# Side-chain chemistry at a minibinder interface with inositol 2-dehydrogenase

This site on inositol 2-dehydrogenase from Micrococcaceae poses a mixed chemical problem. A binder has to cover hydrophobic side chains, satisfy the backbone hydrogen bonds of a strand edge, and accommodate charged loops nearby. All structures and binding effects described here were computed, and none was measured.

Target sequence, possibly a single domain of the enzyme: MDLKVGIVGFGLRSSLWRHAHKPGHGSEVTVVCDLGERGRADAAEKIPTAVITEDLDVLLASGLDAVLVLTPDNQHAAVAVRTLRAGIPTFCEKPLDVTLEAADLILQTAFDTGTRLYVGHNMRTCR

Starting 63-residue minibinder: SLSEEDEEQLIIMAFMIIKEMISQGEEISIDSSLFEGNPNVKIIDLDNPEIEKAAEEWLKELQ

Predicted complex (target, then binder):
């Protein structure tokens, strides 16, 4: 019933995890990957039921329904390419990275793999 | 692969995440035309009133 959600990059946005971790109410964060010791400690405190790892391969092998890429902008391509290649529906808050080359790589990977990429469409047309 | 119901749930979750990021001062100001024509990209439309209403109801249930 609950979507099994992975988070990559926990320590940057202390409140966002709450929208994904709602056990019994549609979604549960089951794995968190963060390269930083502080981010992992924070995740372990806030989501004690989740597997906490610094190894992205552990997250990718966890049977996830979706993954949230919440890393700093300059890391989106490195993470999203791997999650898309693993066939896991991937949310990237800003799929356009610091370079057009990185953004194009993410988009090309979604196209090549057939894996869903979810992106926010903002207020540009609504000024 | 997600069912239609599961995909709808994921879209609502993502909408709420993006909305909170904007309220915290994050700028999500990108041209959606960069994603047009890619069949695997799902654009979460922040201006969709039906999604916004569903997200608001979802938030009330969690209080």

The binder laid its first helix across the target's sheet and an adjacent helix, and paired a short strand with target residues Leu117 to His121. Each step applied swaps to the working design, the best found up to that point.

## 1. L10K and I11V

In the binder's first helix, Leu10 lay against target Ala66 and Tyr118, and Ile11 also met Tyr118. Predicted affinity decreased, and the swaps were dropped. The variant could not be placed reliably. Burying a lysine charge was probably costly, although the smaller valine may have contributed.

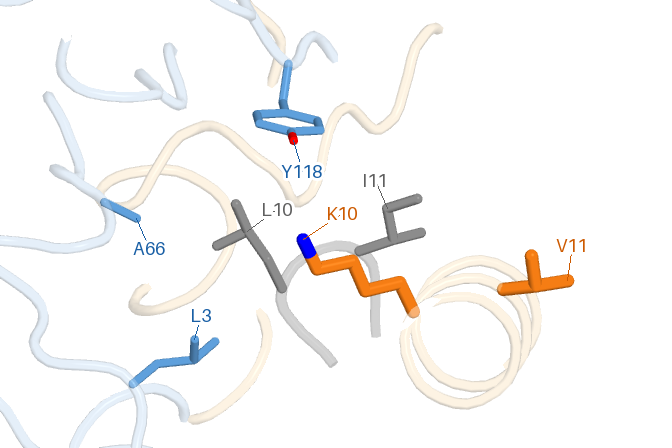
L10K and I11V overlaid on the earlier pose near target Leu3, Ala66 and Tyr118, with old side chains gray, new ones orange and target residues blue. Only one of the repeated predictions is pictured each time, with dashes for its possible hydrogen bonds; the discussion ignores those that don't recur across predictions.

## 2. M13K and E20K

Along the same helix, Met13 touched target Val5, His19 and Ala20, while Glu20 hydrogen-bonded to target Ser15 and His19. The modelled interaction got weaker, so the starting design stayed. No dependable pose emerged, but lysine plausibly suited neither role, being charged where methionine was nonpolar and unable to accept hydrogen bonds as glutamate does.

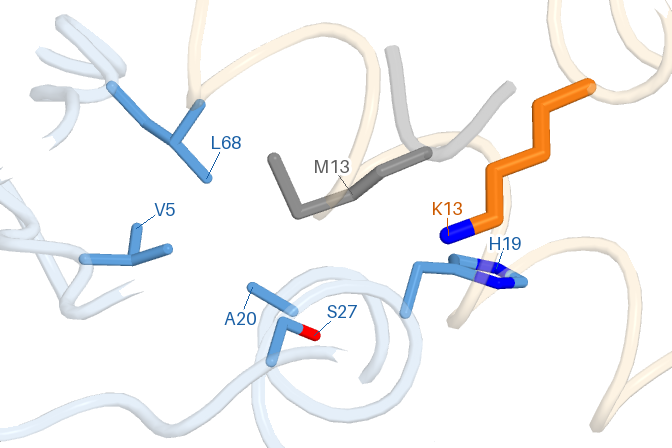
M13K overlaid on the earlier pose, near target Val5, His19 and Ala20.

## 3. E26D and L62H

Binder loop residue Glu26 formed salt bridges with target Arg13 and Lys94, and Leu62, in the second helix, rested on target Lys22 and His25. The pair was predicted to be neutral and was not kept. Asp26 bridged only to Arg13 and sat near the like charge of target Glu93, while His62 made no lasting contact. The lost interactions apparently mattered little.

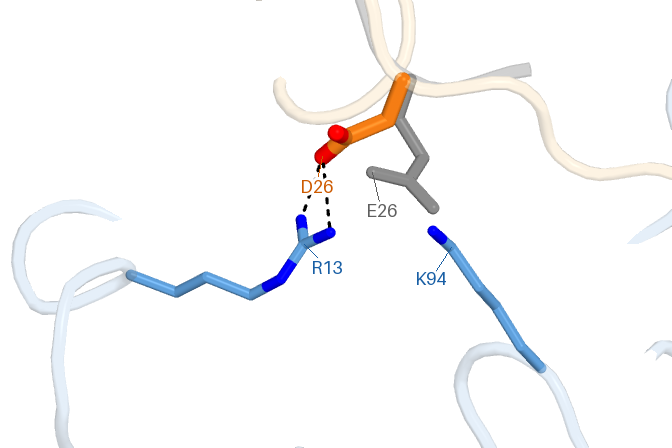
E26D beside target Arg13 and Lys94.

## 4. S29Q, K42M and L62W

Binder loop residue Ser29 had no stable partner, and Leu62 touched target Lys22 and His25. Lys42, in the binder's strand, lay on target Tyr118 near the like charge of Arg116. Predicted affinity was essentially unchanged, and the working design stood. Gln29 remained free, Trp62 kept leucine's partners, and Met42 contacted Arg116 and Tyr118. Removing the charge at position 42 thus seemed insufficient for a gain.

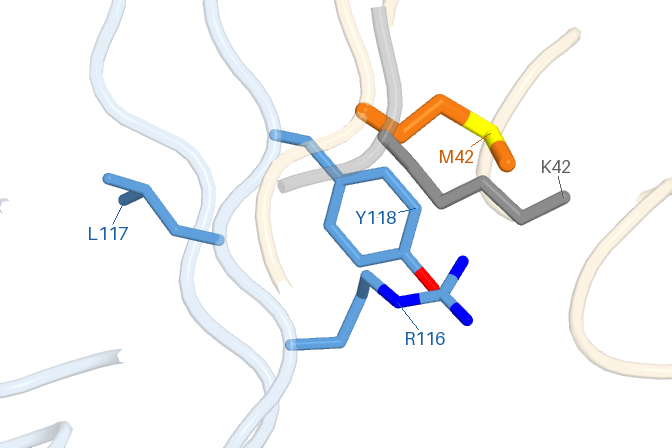
K42M with target Arg116, Leu117 and Tyr118.

## 5. L10F and I28F

Binder Leu10 contacted target Ala66 and Tyr118, whereas loop residue Ile28 only grazed target Glu93, Gly120 and Asn122. The modelled interface improved, and both swaps entered the working design. Phe10 additionally reached target Leu68 and Phe91, and Phe28 settled against target Lys94. The larger rings probably filled space better, though their contributions could not be separated.

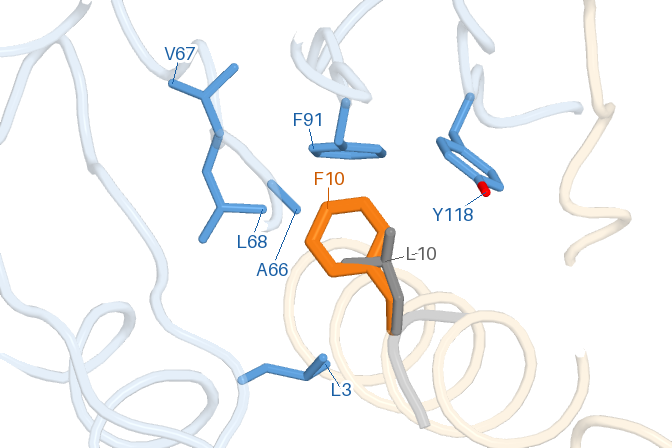
L10F among target Ala66, Leu68, Phe91 and Tyr118.

## 6. E26V, L34R and N38I

In the binder's long loop, Glu26 paired with target Arg13 and Lys94, Leu34 touched target Leu100, and Asn38 met target Phe111 and hydrogen-bonded to the Leu107 backbone. The modelled interaction held level, and the swaps were set aside. Val26 lost the salt bridges, Arg34 formed one with target Asp104, and Ile38 leaned on Leu107. Gains and losses may have cancelled.

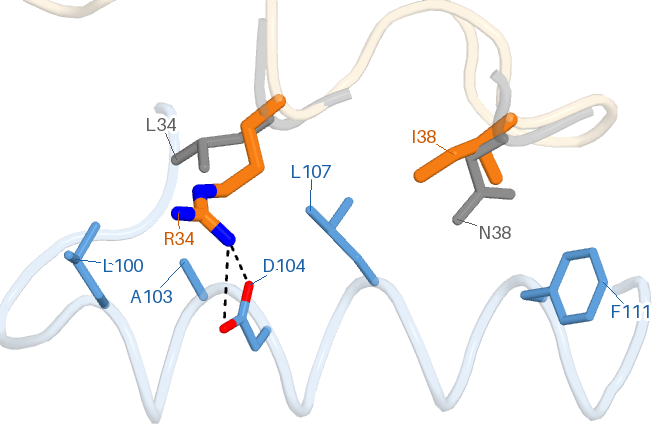
L34R and N38I near target Leu100, Asp104, Leu107 and Phe111.

## 7. S1N, F10Y and I11L

The binder's terminal Ser1 brushed target Pro89, Phe10 occupied the hydrophobic patch around target Ala66, and Ile11 touched target Tyr118. Predicted affinity decreased sharply, and the variant was discarded. Its pose was uncertain. A buried tyrosine hydroxyl or altered branching at position 11 could each have spoiled the fit.

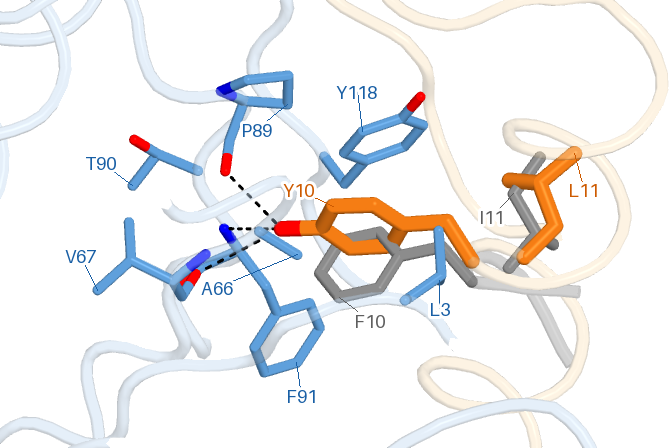
F10Y and I11L near target Ala66, Phe91 and Tyr118.

## 8. L2I and E27R

Near the binder's amino terminus, Leu2 lay on target Asp65 and Pro89, while loop residue Glu27 scarcely reached target Lys94. These swaps were predicted to be deleterious and were rejected. Without a trustworthy pose, contacts offered no explanation, though arginine near Lys94 might have been repelled.

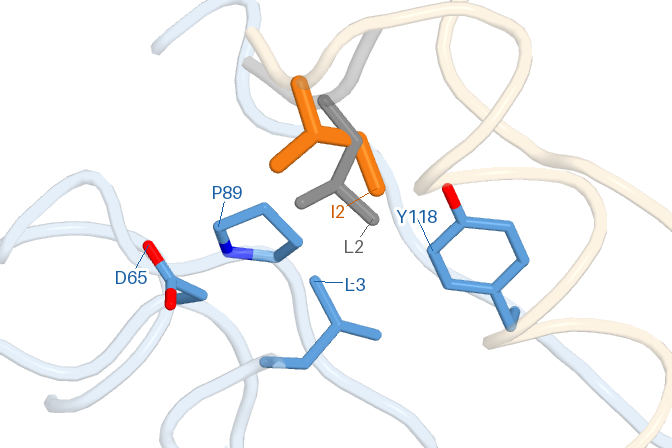
L2I near target Asp65 and Pro89.

## 9. K42I and W58Y

Binder Lys42 lay against target Arg116 and Tyr118, and Trp58, in the second helix, touched target Lys22. The modelled interaction got much stronger, and both swaps were carried forward. Ile42 kept those partners and the backbone pairing with target Leu117 and Val119, while Tyr58 added a hydrogen bond to the target His25 backbone. Since methionine at position 42 had brought no evident gain, isoleucine's preference for strands, the new hydrogen bond, or both were likelier causes than charge removal alone.

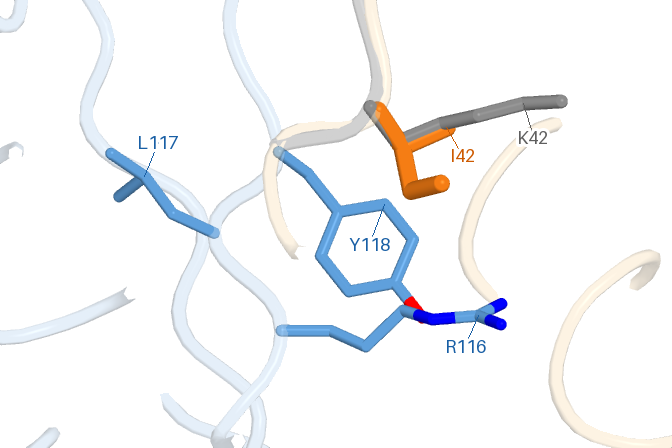
K42I with target Arg116, Leu117 and Tyr118.

## 10. L2Y, M13G and E20Y

Binder Leu2 touched target Asp65 and Pro89, Met13 sat among target Val5, Ala20 and Leu68, and Glu20 bonded to target Ser15 and His19. The modelled interface deteriorated severely, and nothing was retained. No reliable arrangement was found. Glycine would remove packing and destabilize the helix, though either tyrosine could also have done harm.

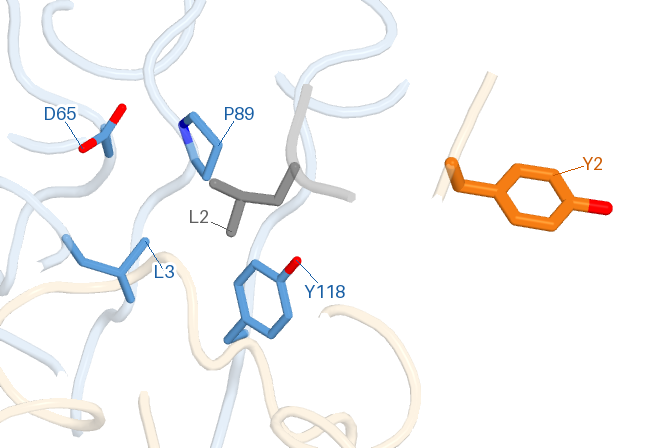
L2Y overlaid on the earlier pose, near target Asp65 and Pro89.

## 11. F35H and V41L

Phe35, in the binder's loop, covered target Pro95, Leu107 and Val119, and Val41, in its strand, touched target Leu117. Predicted affinity decreased, leaving the working design as it was. His35 lost steady contact, while Leu41 extended to Leu107 and Val119. Polar histidine probably suited this patch poorly, but leucine may have carried its own cost.

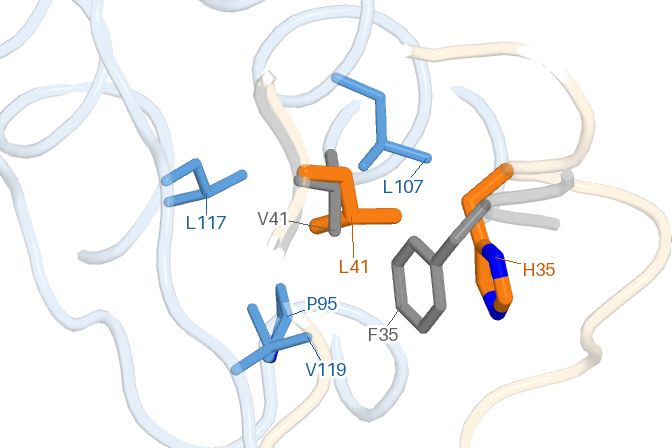
F35H and V41L with target Pro95, Leu107, Leu117 and Val119.

## 12. D6T, I11L and Y58F

In the binder's first helix, Asp6 touched target Leu3 and Ile11 met target Tyr118. Binder Tyr58 rested on target Lys22 and bonded to the His25 backbone. The combination was predicted to be strongly deleterious and was abandoned. Its placement was unresolved. Phenylalanine lacks the bonding hydroxyl, but I11L had also featured in the large loss of step 7, making both suspects.

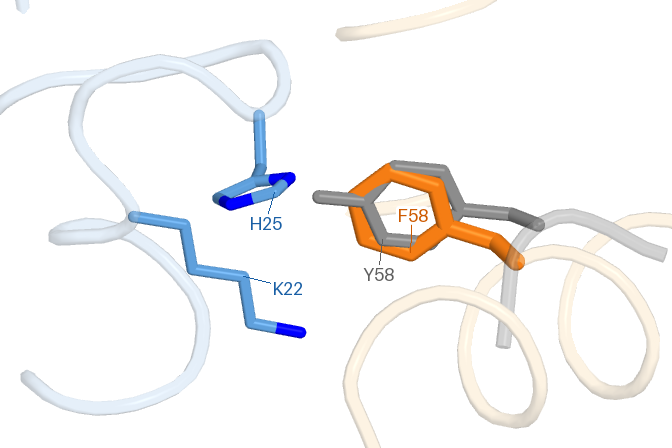
Y58F beside target Lys22 and His25.

## 13. A14I, M16L and I18M

Midway along the binder's first helix, Ala14 touched target Phe91, Met16 touched target His19, and Ile18 met target Phe91 and Gly120. Predicted affinity increased, and all three swaps joined the working design. Ile14 now reached target Tyr118 as well, whereas Leu16 and Met18 kept their predecessors' partners. Extra nonpolar bulk at position 14 was a plausible cause, though it was never tested alone.

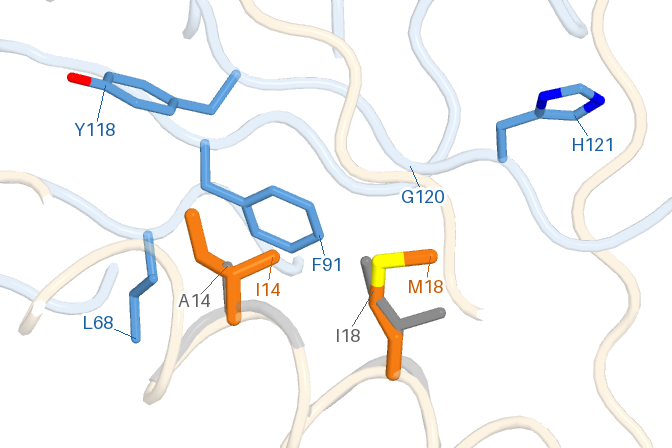
A14I and I18M near target Phe91, Tyr118 and Gly120.

## 14. L16P and V41L

Binder Leu16 lay against target His19, and binder Val41 against target Leu117. The modelled interaction became far weaker, and neither swap was kept. Pro16 still touched His19, and Leu41 again spread to target Leu107 and Val119. However, binder Met13, Ile14 and Ile17 lost target Val5, Tyr118 and Leu68, respectively. This suggested that proline distorted the helix, although V41L could have shared the blame.

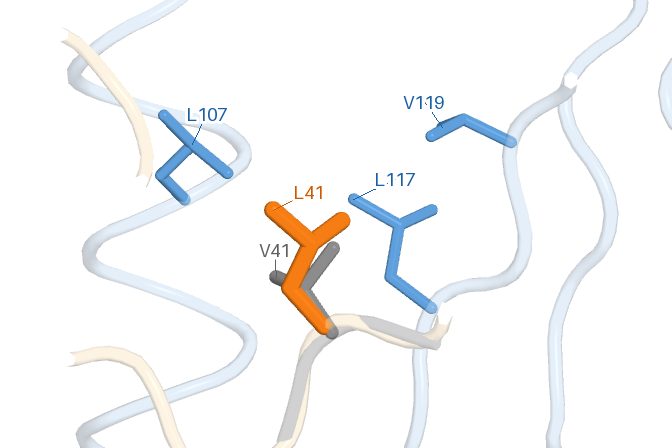
V41L with target Leu107, Leu117 and Val119.

## 15. Q9L, L34R and L59E

Gln9, in the binder's first helix, touched target Leu3 and Gly26, and loop residue Leu34 now lay on target Leu96. Leu59, in the second helix, had no regular partner. Predicted affinity hardly moved, so the swaps were left out. Leu9 kept the same neighbours, Glu59 stayed unengaged, and Arg34 again bridged to target Asp104. Competition from water may have limited that bridge's value.

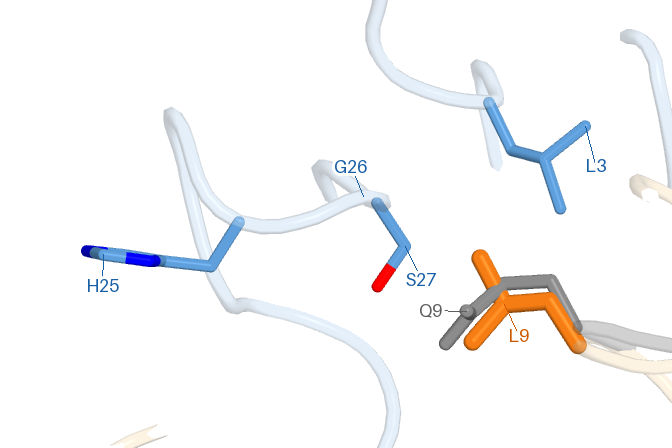
Q9L near target Leu3 and Gly26.

## 16. D6A and S29D

Binder Asp6 rested on target Leu3, and loop residue Ser29 skimmed target Asp97. The swaps were predicted to be neutral and were not adopted. Ala6 made only glancing contact with Leu3, as did Asp29 with target Asp97, Arg124 and Thr125. Both positions appeared peripheral.

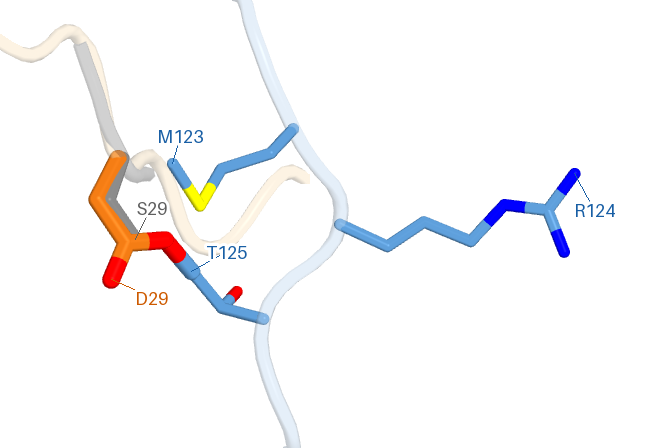
S29D near target Met123, Arg124 and Thr125.

## 17. D6A and Q9L

Binder Asp6 and Gln9 both contacted target Leu3, with Gln9 also reaching target Gly26. The modelled interface neither improved nor deteriorated, and the working design was retained. Ala6 and Leu9 kept those partners, suggesting that this edge was fairly indifferent to polarity.

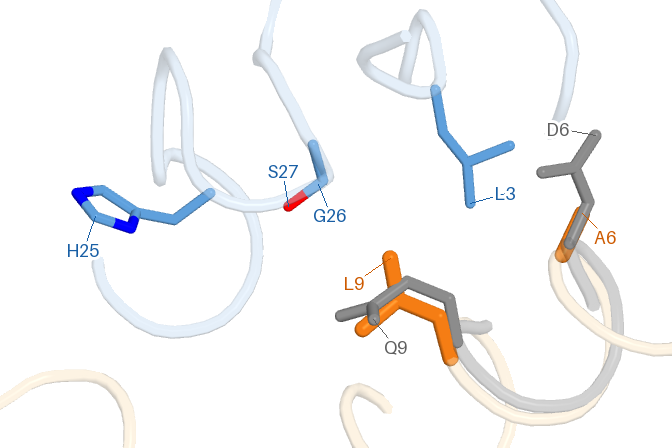
D6A and Q9L near target Leu3 and Gly26.

## The resulting design and the target's preferences

The best design came from step 13 and carried L10F, A14I, M16L, I18M, I28F, K42I and W58Y. Its predicted affinity was far above that of the start, and its interface was modelled with confidence.

Final sequence: SLSEEDEEQFIIMIFLIMKEMISQGEEFSIDSSLFEGNPNVIIIDLDNPEIEKAAEEYLKELQ

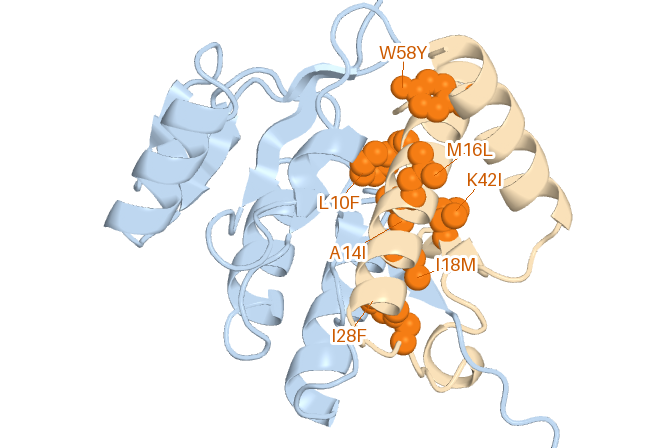
The final complex, with the target pale blue, the binder pale orange and side chains that differ from the start as orange spheres.

The predictions favored a well-filled nonpolar helix face, with binder Phe10, Ile11, Met13, Ile14, Ile17 and Met18 covering the surface around target Ala66, Leu68, Phe91 and Tyr118. They also favored a β-branched binder strand, including Val41 and Ile42, paired with target Leu117 to His121. Around this core, the preferred binder placed aromatic Phe28 against target Lys94 and Phe35 against target Leu107 and Val119. Its Glu20 hydrogen-bonded to target Ser15 and His19, and its Tyr58 to target His25.

Binder positions 6, 9, 26, 29, 34, 38, 59 and 62 tolerated the swaps tried without predicted gain. Because swaps always came in groups, individual liabilities remain inferences. With that caution, the predictions favored avoiding charge or a hydroxyl at position 10, replacement of Ile11 or Glu20, lysine or glycine at 13, histidine at 35, leucine at 41, and proline within the first helix.